Student: The target is a putative nucleic acid-binding protein from Actinomycetes, or possibly one domain of it: MGLMLDTSAVIGWVELQDAGLVRWLLEAADDGVPAIHAVTLGELERGVLEAPDEATKARRGATLRFSREELTVVPLSASAEQAHLFGVVSSAVSRKVSHNDCWITAAALEADDALVTMDHRLAEQLRSAVDGEGHLADWLAARERTLEIKYCSR

The starting design is a minibinder of 66 residues: MKEEPKEELLSFLREFFKKKGLEEDFEKMLKAKDPEELEKLYEELKKKMPENQFYILRFTFDQSFK

How does it sit?

Tutor: All structures and binding effects here come from computation, not measurement. On binder helix 1, E8, L9, F12 and F16 cover the target's A19, V22, R23 and L26. On helix 4, I56 nestles among the target's W13, L25 and L26, while F59 meets its W13, V14 and F66. Binder Q53 hydrogen-bonds to the backbone of target L26, and binder T60 to target W13.

Student: Is binding worse or better with the binder replacements N52G, R58K and F59I?

Tutor: Better, as predicted, so this becomes the running best. G52 gives up the asparagine's contacts with target A29, D31 and G32, and bonds backbone to backbone with target D30. I59 keeps only target F66, and position 58 makes no lasting contact either way. Binder P50 and I56 gain contacts with target D30 and P34, so glycine may let that loop come closer, though its effect isn't isolated.

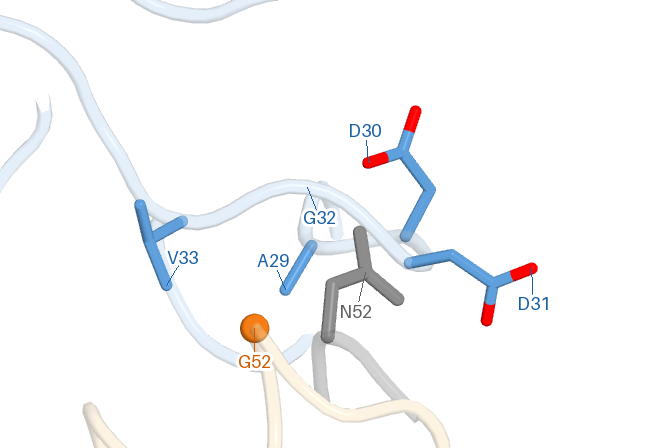
N52G beside target residues A29 to V33, with the old side chain gray, the new residue orange and the target blue. The close-ups each come from a single predicted structure, whose polar contacts are dashed; the description keeps to bonds found in a majority of the models.

Student: Compare the L13M and F16D variant with the running best: which binds more tightly?

Tutor: The running best, by a wide predicted margin. F16 rests against target L26 and L13 grazes it, but neither new residue holds a contact. A charged aspartate is probably poor cover for that greasy leucine.

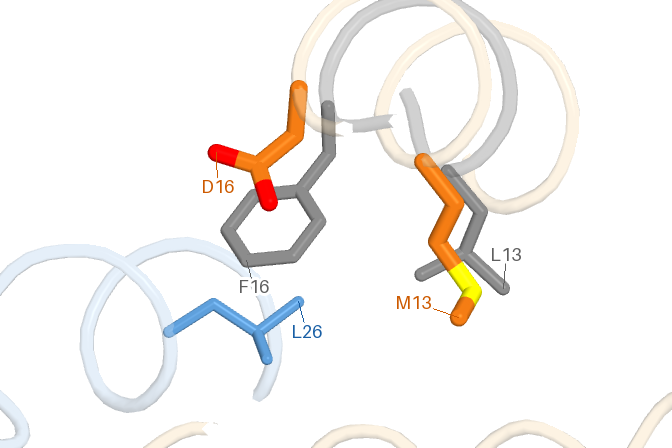
F16D and L13M near target L26.

Student: What do E8R, F16Q and L57H do to affinity?

Tutor: They sharply reduce predicted affinity. Beforehand, E8 touches target A19, while F16 and, faintly, L57 meet target L26. The variant has no reliable placement, so harm from putting polar groups beside that leucine is only a guess.

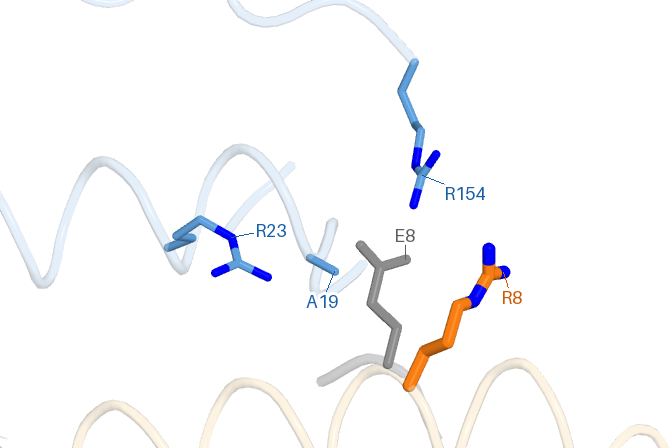
E8R overlaid on the earlier pose, with target A19, R23 and R154.

Student: L9V with I56L: good idea or bad idea for binding?

Tutor: Bad idea; predicted binding drops steeply. L9 lies against target A19 and V22, and I56 fits among target W13, L25, L26 and P34. The new contacts are too uncertain to describe. Both replacements stay hydrophobic, which suggests that size or branching matters.

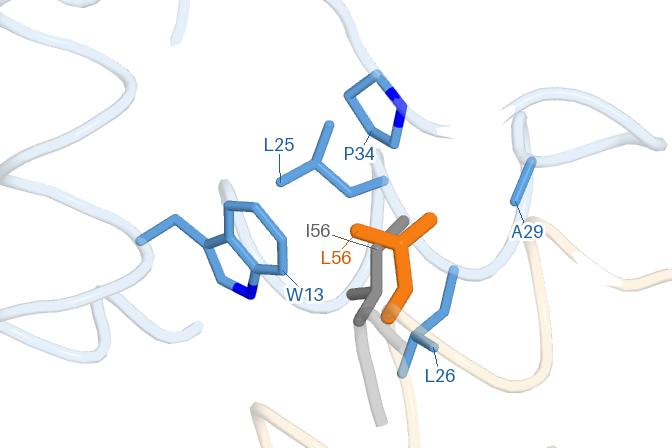
I56L among target W13, L25, L26 and P34.

Student: Is T60Q with S64L an improvement over the running best?

Tutor: No, it's computed to be on par, so neither is kept. Q60 trades threonine's hydrogen bond to target W13 for one to that residue's backbone, and adds bonding to target Q17. L64 loses serine's light touch on the same Q17. Extra hydrogen bonding need not pay, since polar groups must give up water to form it.

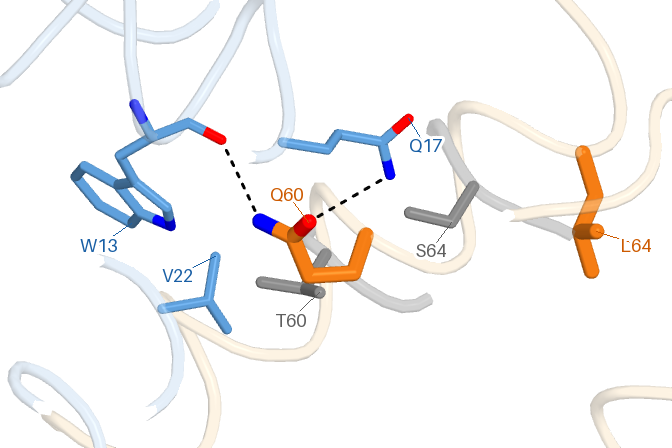
T60Q and S64L with target W13, Q17 and V22.

Student: Is binding worse or better with P50F and Q53W?

Tutor: Far worse, in the prediction. P50 touches target D30, and Q53 bonds to the backbone of target L26. The variant finds no trustworthy arrangement, perhaps because bulky rings crowd the target's loop.

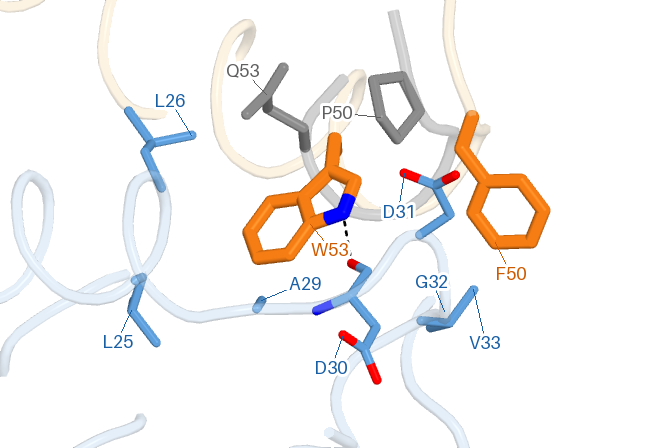
Q53W and P50F around target L26, A29 and D30.

Student: Which binds more tightly, the P50K and Q63F variant or the running best?

Tutor: The variant is predicted to, and both replacements carry forward. Q63 bonds to the backbone of target V14 and touches target Q17, whereas F63 lays its ring against the target's V14 and F66. K50 loses proline's contact with target D30, so the new hydrophobic cover is the likelier source of the gain.

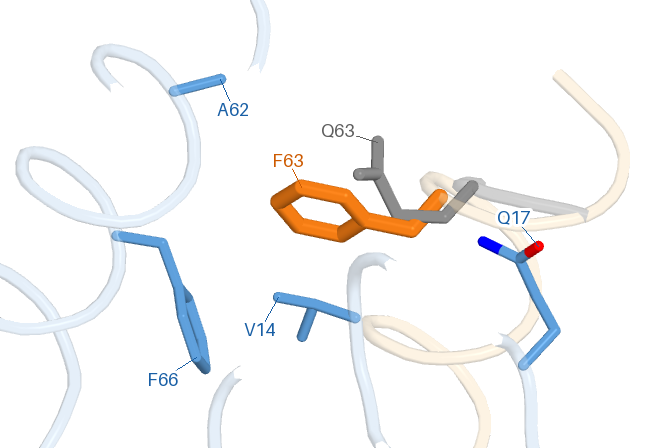
Q63F with target V14, Q17, A62 and F66.

Student: What do E51K and Q53V do to affinity?

Tutor: They reduce computed affinity. K51 leans more firmly on target D31, and V53 touches target A29, but the hydrogen bond to the backbone of target L26 is gone. Valine's side chain cannot donate one, which may explain the loss.

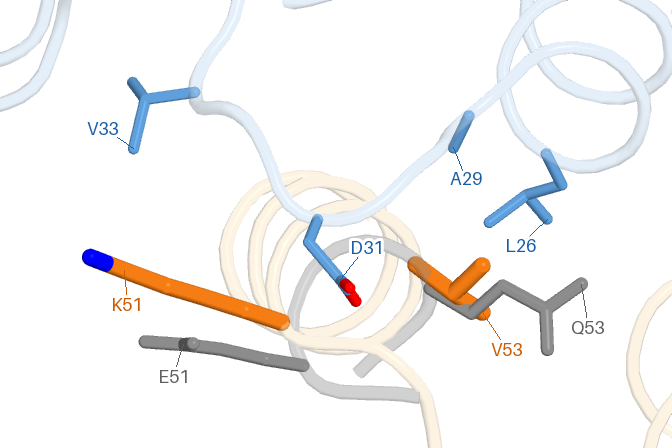
Q53V and E51K near target L26, A29, D31 and V33.

Student: And Q53V with S64Y: good idea or bad?

Tutor: Bad; modelled binding falls a long way. V53 again loses the bond to target L26. Y64 adds a bond to the backbone of target Q17, and salt bridges appear elsewhere, yet binder L9, F12 and Y55 lose contact with target A19, V22 and P34, respectively. The polar gains apparently cannot compensate.

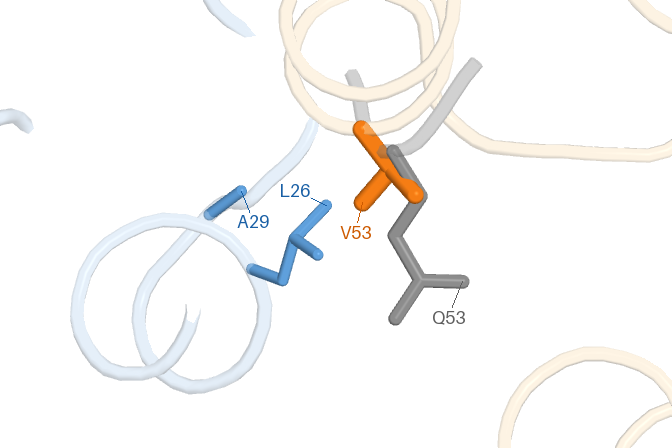
Q53V beside target L26 and A29.

Student: Do F16W and I56M improve on the running best?

Tutor: No, they're a large predicted setback. F16 and I56 both meet target L26, with I56 also filling the hollow by target W13. No dependable pose emerges afterward. A wider ring or a longer, floppier chain may fit badly, but this step can't separate them.

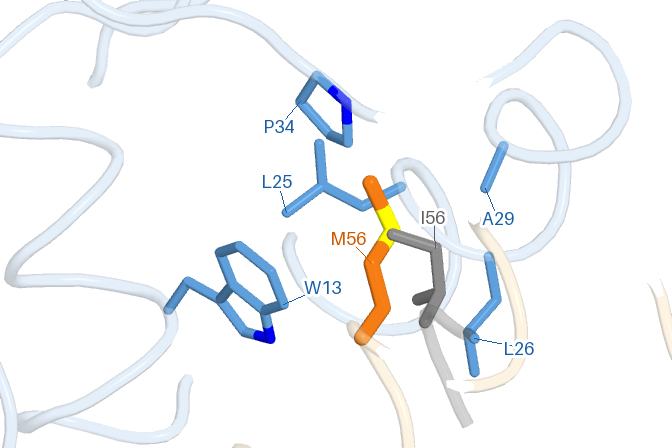
I56M among target W13, L25, L26 and P34.

Student: Is binding worse or better with E8K and I56L?

Tutor: Much worse, by computation. E8 touches target A19 and I56 occupies its hollow, but where the variant sits is unclear. Leucine at 56 has now fared badly with different partners, suggesting that the hollow prefers isoleucine's branch close to the backbone.

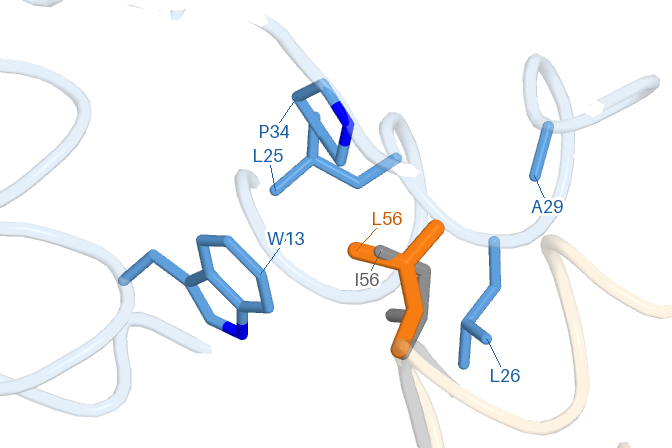
I56L with target W13, L25, L26, A29 and P34.

Student: Compare F12V plus K19R with the running best: which binds more tightly?

Tutor: The variant, in the prediction, and it becomes the running best. F12 spans target V22, R23 and L26, while the smaller V12 meets target A19 and R23. Binder E15 gains a salt bridge to that R23, and binder K50 and E51 reach target D30 and D31. Neither lysine nor arginine at 19 holds a contact in this step, so the smaller valine may be letting the binder settle differently.

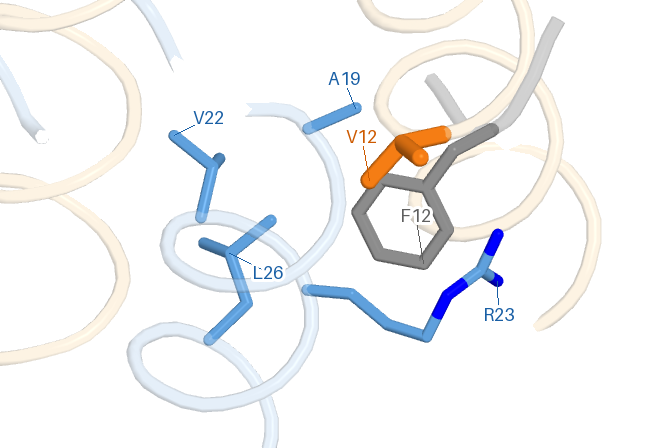
F12V with target A19, V22, R23 and L26.

Student: What do E8L and Y55G do to affinity?

Tutor: They lower expected affinity. L8 still touches target A19, but G55 hardly reaches target V33, where tyrosine rested. Binder E15 also loses its salt bridge. Glycine removes a broad surface and tends to loosen helices, making it the likelier cause.

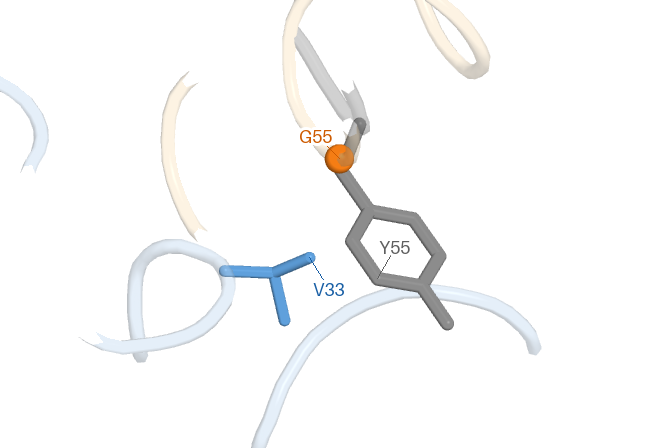
Y55G beside target V33.

Student: G52I, Q53L and F63I: good idea or bad?

Tutor: Bad; predicted binding plunges, with no credible pose. G52 bonds to the backbone of target D30, Q53 to that of target L26, and F63 covers target V14, A62 and F66. Added bulk at 52, a lost amide at 53 or a lost ring at 63 could each be responsible.

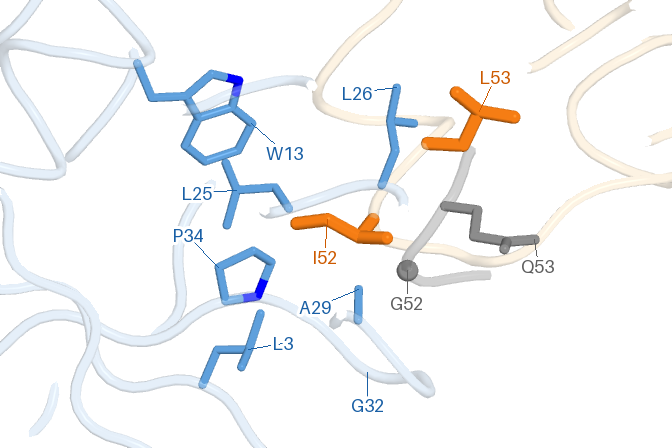
G52I and Q53L near target L25, L26, A29, G32 and P34.

Student: Is E51L with Q53T an improvement?

Tutor: No, it's predicted to lose ground. L51 drops the contact with target D31, and T53 bonds to the backbone of target A29 instead of L26. Binder I59 also leaves target F66. Polarity alone may not be enough at 53 without glutamine's reach.

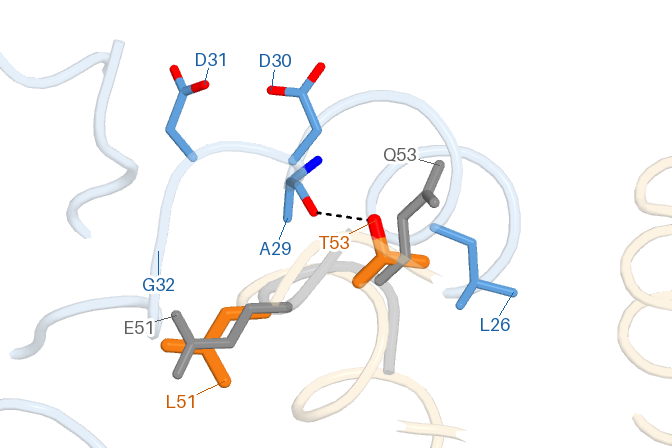
Q53T and E51L with target L26, A29, D30 and D31.

Student: Is binding worse or better with Q53M and T60D?

Tutor: Far worse, as modelled. Q53 and T60 hydrogen-bond to target L26 and W13, and the variant can't be placed with confidence. Methionine lacks glutamine's donor, and aspartate would bring charge beside target V22, so either could hurt.

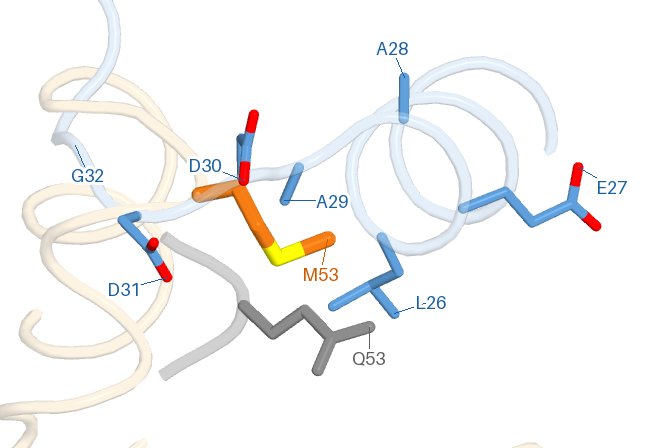
Q53M overlaid on the earlier pose, beside target residues L26 to G32.

Student: Which binds more tightly, L9I with K66L or the running best?

Tutor: The variant has the better predicted binding, so both replacements stay. I9 keeps target V22 and adds target Q17. Binder L66 brushes target A62, R65 and F66, where lysine made no lasting contact. Binder K58 also gains a salt bridge to target E70, so several small adjustments may add up.

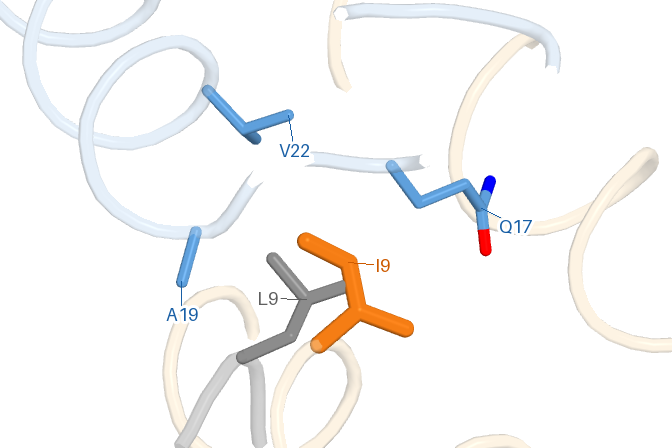
L9I with target Q17, A19 and V22.

Student: What do R19K and K50E do to affinity?

Tutor: They greatly reduce computed affinity. In the running best, R19 now forms a salt bridge with target E27, and K50 touches target D30. Both contacts vanish, as do binder Q53's hydrogen bond and binder K58's salt bridge. Glutamate may be repelled by the target's acidic D30 and D31, though the change at 19 could contribute.

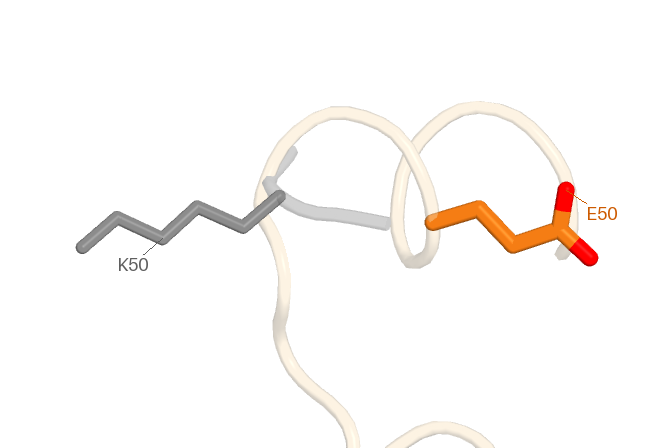
K50E with the old binder overlaid on the new pose and no target residue near enough to draw.

Student: K50P, E51K and F63G: good idea or bad?

Tutor: Bad; predicted binding drops. P50 and K51 still engage the target loop around D31. However, F63 spans target V14, E15, Q17, R59, A62 and F66, whereas G63 only grazes Q17 and F66 there. Losing the ring probably dominates.

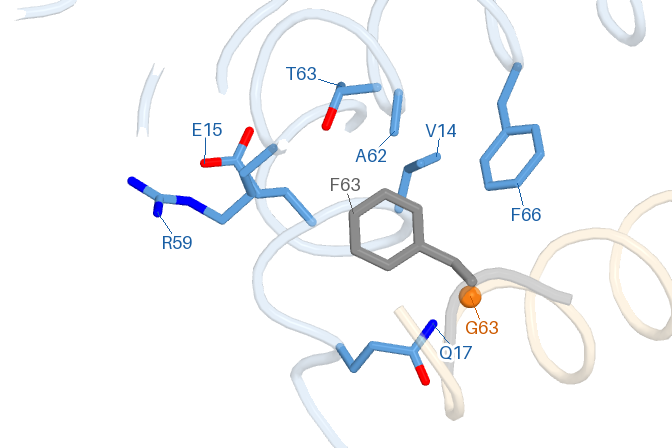
F63G with target V14, E15, Q17, R59, A62 and F66.

Student: Which design is best overall?

Tutor: The one carrying L9I, F12V, K19R, P50K, N52G, R58K, F59I, Q63F and K66L: MKEEPKEEILSVLREFFKRKGLEEDFEKMLKAKDPEELEKLYEELKKKMKEGQFYILKITFDFSFL

It is predicted to bind far better than the starting design, with a confidently modelled interface.

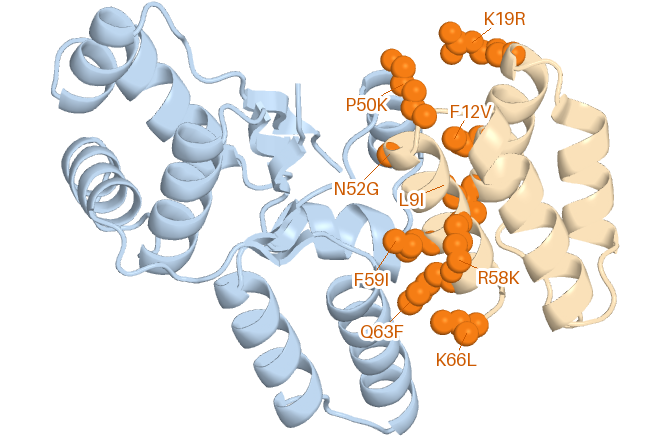
The final complex, with the target pale blue, the binder pale orange and side chains that differ from the start as orange spheres.

Student: What does this target want from a binder?

Tutor: The predictions favor closely fitted hydrophobic side chains: isoleucine at 56 among target W13, L25, L26 and P34, phenylalanine at 16 on target L26, phenylalanine at 63 over target V14 and F66, and tyrosine at 55 on target V33. Branched aliphatic residues serve at 9, 12 and 59.

Around these, they favor glycine at 52 against the target's loop, glutamine at 53 to reach the backbone of target L26, and a neutral hydrogen-bonding residue, threonine or glutamine, at 60. At the rim, binder E15, R19, K50 and K58 complement the charges of target R23, E27, D30 and E70.

Since replacements always come in groups, each preference is an inference. Still, the predictions argue against reshaping 16 or 56, replacing glutamine at 53, stripping the rings from 55 or 63, and placing acidic side chains at 16, 50 or 60.